User: The target is a cupin domain-containing protein from Chryseobacterium, possibly just one domain of it.

Target sequence: MGKSYLAPLTSNKDVNVPLSNVTFEPGCRNNWHSHTGGQLLIVVGGEGLYQERGKPVRRLKPGDIVEIAPNVEHWHGATADNWFSHLATNGNPQTNQNIWLEAVSDEEFAEANKK

Starting nanobody: QVQLVESGGGLVQAGDSLRLSCAASGRTINSLAVAWFRQAPGKEREFVAAIAPGGDQSYYADSVRGRFTISKDNAKNTVNLRMNSLKSEDTAIYYCAADKNGDPSWGYYAEYFDYWGQGTQVTVSS

Here is the predicted structure of the unmutated complex.
């Protein structure tokens, strides 16, 4: 949902750490999804939201690190009022598979934005 | 098996706009992450833009942000790249690619995509 911007930061295949910066416009969020290799998010700017299936929303600020365990269903994105930027890399990049699920509804997103 | 066919390339002048299309067969585009890559002479393929399966989530390389727009046409099973304010630096072969696992944000390197089109040439003269 919304527009986001991706900047690949690494290109050396021998290092084998595909790292990118992802920036979300206010209100932009991805669908629920999981990664078989897990994922690491490193927040570098703005204000974000992160939620695992069945758990409370976590607000994110610069300096926060999110370790997303293999196969955990989650979503993340910008808050309704602020942009959000993070670095990202998936664990086990050679074998990682991503499973995309349903969209985060406007109702779920409004609830997630409540402080 | 998924097949991808690009169209819409051509010769244009700097500042012009151009629209590329990527027609998919074998699977619906809603089940795929679809990306555009480009390759200029003497360079490696680079990521341009991607669109996530089943959602409105789109991603752009910084070099094209604000100028290019990726979108879906579900009725035609196509992904489109509208390219505005073209520069000579945009001259390249543009490739459509798809990831069966549906994560465009982590497949910035060509080796992470399962399916590839044959490419369409875009040439921007000054």
């Amino acid at each position: 949902m919304g527009k986001s911007y991706l900047a690949p930061l690494t290109s050396n295949k021998d290092v084998n750490v595909p790292l990118s910066n992802v920036t979300f416009e206010p209100g932009c969020r991805n669908n629920w999804h999981s990664h078989t290799g897990g994922q690491l998010l490193i927040v570098v700017g703005g204000e974000g939201l992160y939620q695992e299936r069945g758990k409370p929303v976590r607000r994110l600020k610069p300096g926060d690190i999110v370790e997303i365990a293999p196969n955990v269903e989650h979503w993340h994105g910008a808050t309704a009022d602020n942009w959000f930027s993070h670095l990202a890399t998936n664990g086990n990049p050679q074998t990682n598979q991503n499973i995309w699920l349903e969209a985060v509804s406007d109702e779920e997103f409004a609830e997630a934005n409540k402080k | 098996q998924v097949q991808l066919v690009e169209s819409g390339g051509g010769l244009v002048q700097a500042g012009d706009s151009l629209r590329l299309s990527c027609a998919a067969s074998g699977r619906t585009i809603n089940s795929l992450a679809v990306a555009w890559f480009r390759q200029a002479p003497g360079k490696e393929r680079e990521f341009v833009a991607a669109i996530a399966p089943g959602g409105d989530q789109s991603y752009y390389a910084d070099s094209v942000r604000g100028r290019f727009t990726i979108s879906k046409d579900n009725a035609k099973n196509t992904v489109n790249l509208r390219m505005n304010s073209l520069k000579s630096e945009d001259t390249a072969i543009y490739y459509c690619a798809a990831d069966k696992n549906g994560d465009p944000s982590w497949g910035y390197y060509a080796e992470y995509f399962d399916y590839w089109g044959q490419g369409t040439q875009v040439t921007v003269s000054s």

Where is the site?

Expert: It spans the target's N-terminal stretch, the strands carrying S20 and A88, and the segment around W100. Numbering runs sequentially along each chain, without an antibody scheme. All structures and binding effects here are computed, and none is measured.

User: The first nanobody variant is Y59L+Y112L. In CDR2, Y59 rests on target V22; in CDR3, Y112 rests on target P18 and P93. What happens?

Expert: Predicted binding is about the same, so the starting design remains the incumbent, the best so far. The pose shifts: L59 lies against target S4, Y5 and L6, while L112 only grazes P93. New backbone hydrogen bonds elsewhere may offset the lost packing.

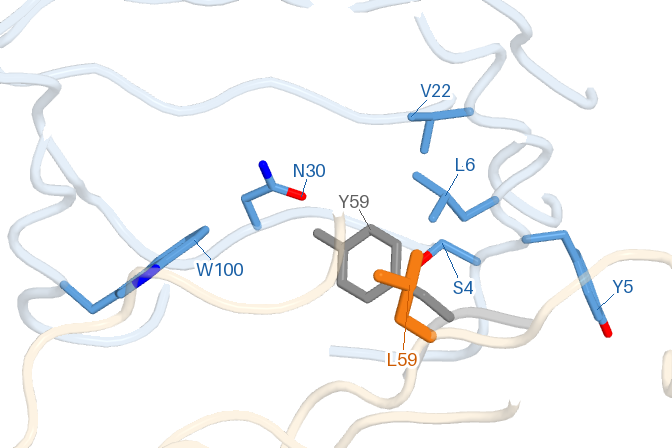
Y59L near target S4, Y5, L6 and V22, with the old side chain gray, the new orange and target residues blue. Here and below, any dashes link polar atoms that lie close in one sampled model; the description keeps to bonds found in a majority of the models.

User: And D56Y? This CDR2 aspartate touches target M1.

Expert: It is predicted to be harmless, and the incumbent stays. Y56 touches target A103 and forms backbone hydrogen bonds with M1 and G2, but binder Y59 loses target V22, perhaps an even trade.

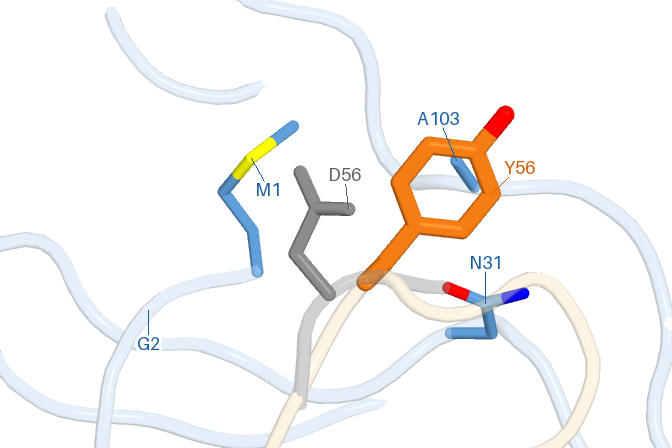
D56Y beside target M1, G2 and A103.

User: What about P53Y+Y108R? P53 in CDR2 sits against target W100, and Y108 in CDR3 against target L6, P8 and S20.

Expert: The pair is predicted to diminish binding and is dropped. No reliable pose emerges. Losing proline's rigidity or putting a charge against nonpolar L6 and P8 could be responsible.

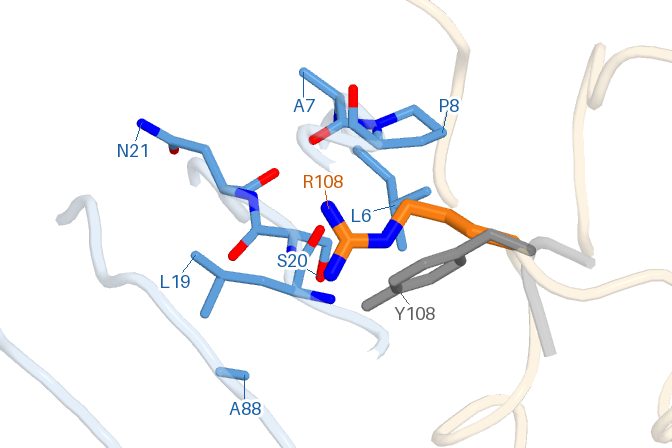
Y108R overlaid on the incumbent's pose, near target L6, P8 and S20.

User: Next is Q57T+D103N. Q57 in CDR2 hydrogen-bonds to target S4 and the N30 backbone; D103 in CDR3 touches target N98.

Expert: This variant is inferior by the score, and its placement is uncertain. Threonine may be too short to bridge S4 and N30, though the lost charge at binder position 103 could also matter.

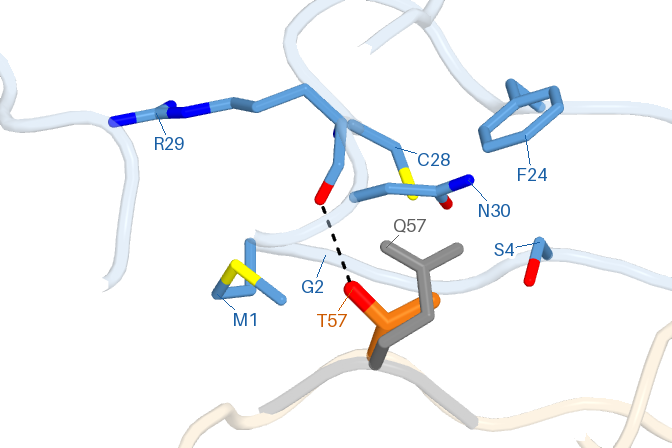
Q57T among target S4, F24 and N30.

User: How about D56E+N101D? D56 touches target M1, while N101 in CDR3 lies against target Q97 and N98.

Expert: Predicted binding hardly changes, and neither mutation is kept. E56 makes backbone hydrogen bonds with target M1 and G2, and D101 makes one to N98. Neither new side chain finds a salt bridge, which may explain the indifference.

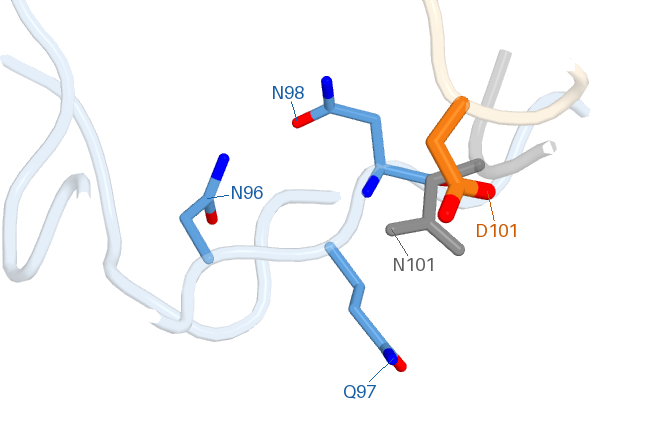
N101D beside target Q97 and N98.

User: Consider S105K+Y109N, both in CDR3. S105 brushes target L6 and S20; Y109 hydrogen-bonds to target T10 and covers P18.

Expert: Together they are predicted to be harmful, with no dependable pose, so the incumbent holds. Lysine may crowd the interface, or asparagine may be too small to replace the ring.

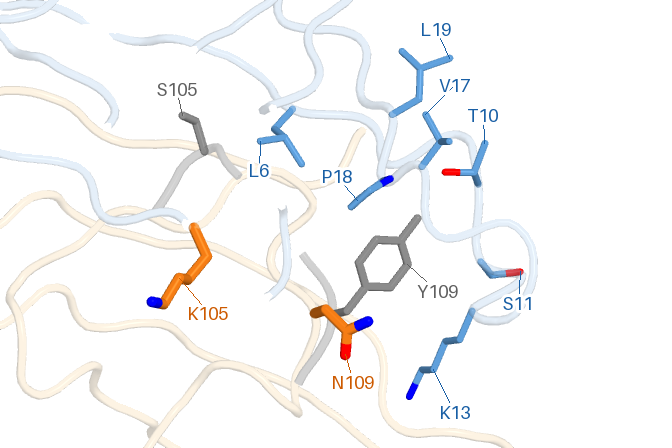
Y109N and S105K near target L6, T10 and P18.

User: What does Y109W do to that contact with target T10 and P18?

Expert: It is predicted to boost binding and gives the new incumbent. W109 keeps the hydrogen bond to the target's T10 backbone and packs against T10, S11, K13 and P18. The broader ring probably buries more of this loop.

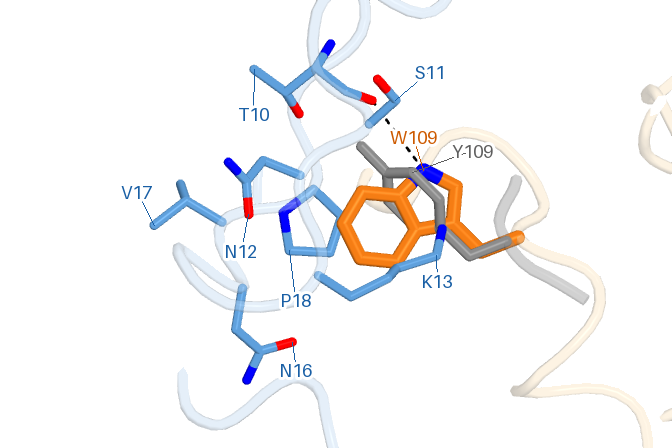
Y109W against target T10, S11, K13 and P18.

User: Then Y108D+W109Q? Y108 now touches target L6, and W109 covers that loop.

Expert: Predicted binding is far weaker, and the variant is discarded. No trustworthy pose is found. Replacing adjacent aromatics with smaller polar residues likely strips away nonpolar packing, though their shares cannot be separated.

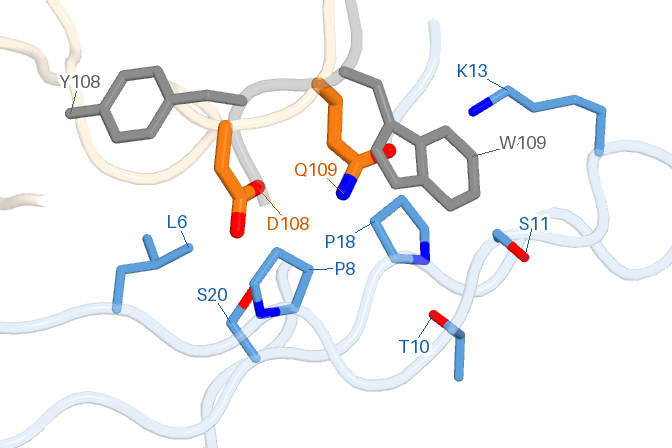
W109Q and Y108D overlaid on the incumbent's pose, near target L6, K13 and P18.

User: What of A52E+G102A? A52 in CDR2 has no stable target contact, and G102 in CDR3 skims target N98 and W100.

Expert: This variant is superior by the score and becomes the incumbent. E52 reaches target W100, while A102 only brushes N98. Glutamate's length may fill a gap, or alanine may stiffen the loop.

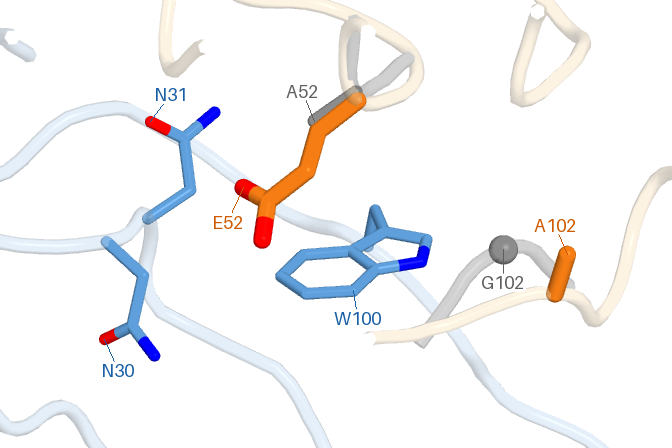
A52E and G102A near target N30, N31 and W100.

User: Now A33V+W106F. A33 in CDR1 makes no lasting target contact; W106 in CDR3 lies on target P18 and N90.

Expert: Predicted binding is much stronger, and both are carried forward. V33 meets target W100, and F106 nestles among P18, L19, S20, A88, T89 and N90. Binder E52 and P53 also gain hydrogen bonds to target N31. Valine may add nonpolar cover while the smaller ring seats better, but neither is tested alone.

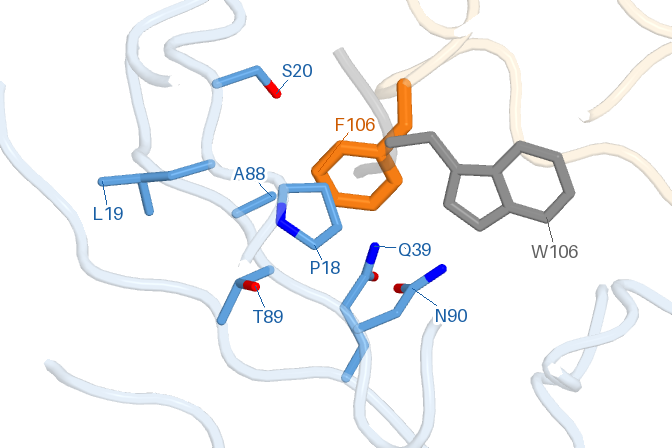
W106F among target P18, S20, A88 and N90.

User: And W109R? The tryptophan currently spans target K13, N16, V17 and P18.

Expert: It is predicted to diminish binding sharply and is rejected. R109 hydrogen-bonds to target T10 but gives up that packing, and binder V33 loses target W100. Polar bonds apparently cannot replace the ring, and a positive charge near K13 may add to the cost.

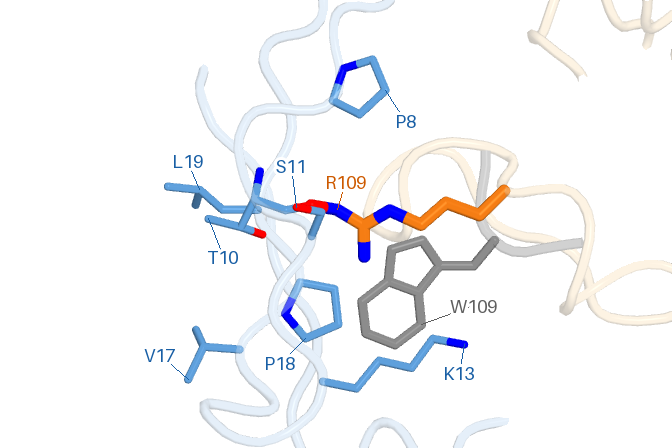
W109R near target T10, K13 and P18.

User: How does S105T+Y108L fare? The S105 backbone bonds to target S20; Y108 touches target P8 and bonds to the T10 and L19 backbones.

Expert: Predicted binding is weaker, leaving the incumbent in place. T105 hydrogen-bonds to target Q39, and L108 touches L6. Leucine lacks tyrosine's hydroxyl, a plausible cost, although binder Q57 also loses contacts with target F24, C28 and N30.

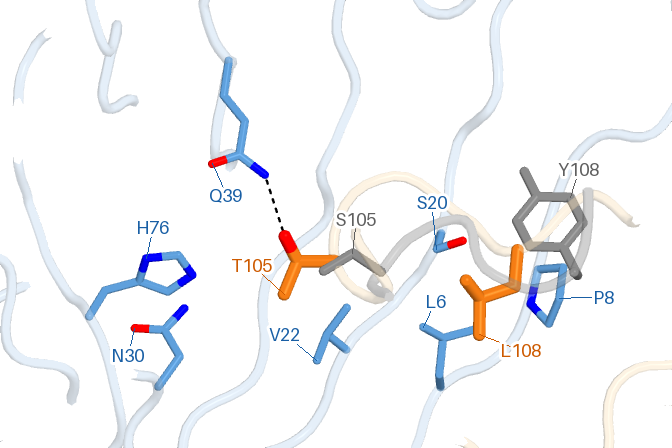
S105T and Y108L near target L6, P8, S20 and Q39.

User: What about F106S+E111K? F106 fills the patch around target A88, and E111 in CDR3 forms a salt bridge with target K13.

Expert: The combination is predicted to be harmful and is set aside. S106 retains just a glancing contact with target N90, and K111 puts a positive charge beside K13. Lost packing and repulsion probably both contribute.

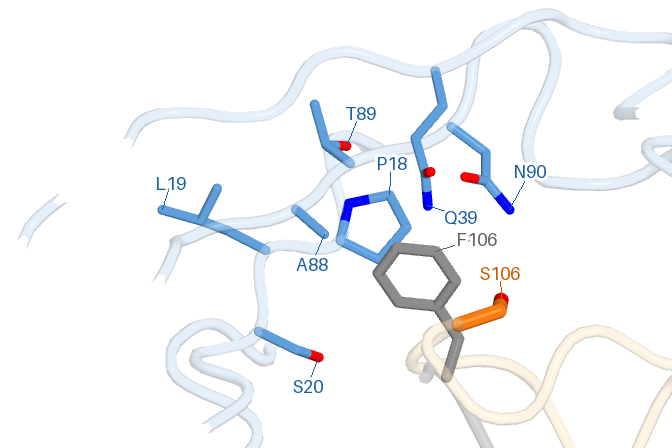
F106S near target P18, A88 and N90.

User: And D56G? Here the aspartate only grazes target M1 and G2.

Expert: This mutation is predicted to be helpful and joins the incumbent. G56 forms a backbone hydrogen bond with target M1, and binder Q57 now packs against target S4. Tyrosine and glutamate make that bond without benefit, so it is an incomplete explanation; glycine's flexibility may let CDR2 settle.

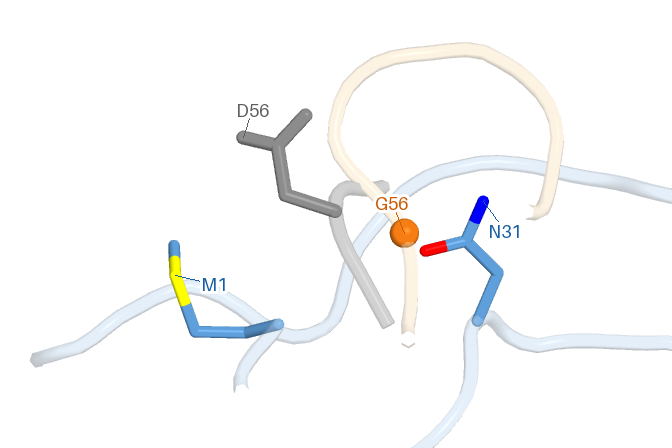
D56G near target M1 and N31.

User: What does W109E do, replacing the ring across target K13, N16, V17 and P18?

Expert: The variant is far inferior by the score and is not kept. E109 forms a salt bridge with target K13, but the ring's packing disappears and binder F106 loses target L19 and S20. Since both charges fare badly here, aromatic surface seems to matter more.

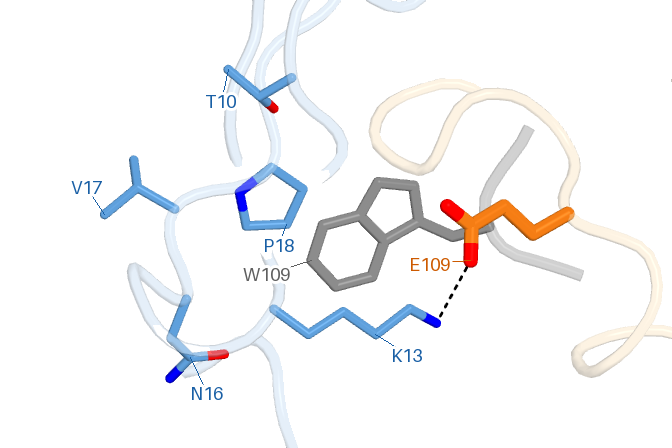
W109E near target K13, V17 and P18.

User: Which design is best overall?

Expert: The one carrying A33V+A52E+D56G+G102A+W106F+Y109W. Its predicted binding is far stronger than the starting design's, with a confidently modelled interface.

Final sequence: QVQLVESGGGLVQAGDSLRLSCAASGRTINSLVVAWFRQAPGKEREFVAAIEPGGGQSYYADSVRGRFTISKDNAKNTVNLRMNSLKSEDTAIYYCAADKNADPSFGYWAEYFDYWGQGTQVTVSS

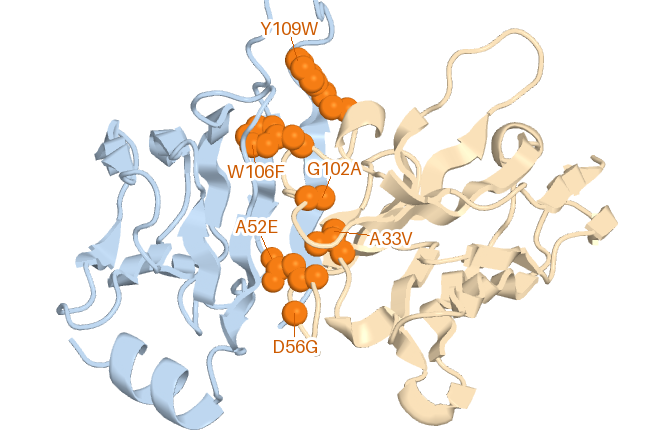
The final complex, target pale blue and binder pale orange, with side chains that differ from the start as orange spheres.

User: What does this target want from a binder?

Expert: The predictions favor aromatics in CDR3, most clearly tryptophan at 109 across the target's K13 to P18 loop. With evidence only from paired mutations, they also favor phenylalanine at 106 near target A88, tyrosine at 108 beside target P8, and glutamate at 111 opposite target K13.

Target W100 is covered by binder V33, E52, P53 and P104. Binder S58 and Y60 pair their backbones with the target's N-terminal strand, Q57 bridges target S4 and N30, and glycine is preferred at binder position 56.

The predictions argue most firmly against charged residues at 109. More tentatively, they disfavor removing the rings at 106 and 108, enlarging S105, shortening Q57, or placing a positive charge opposite target K13.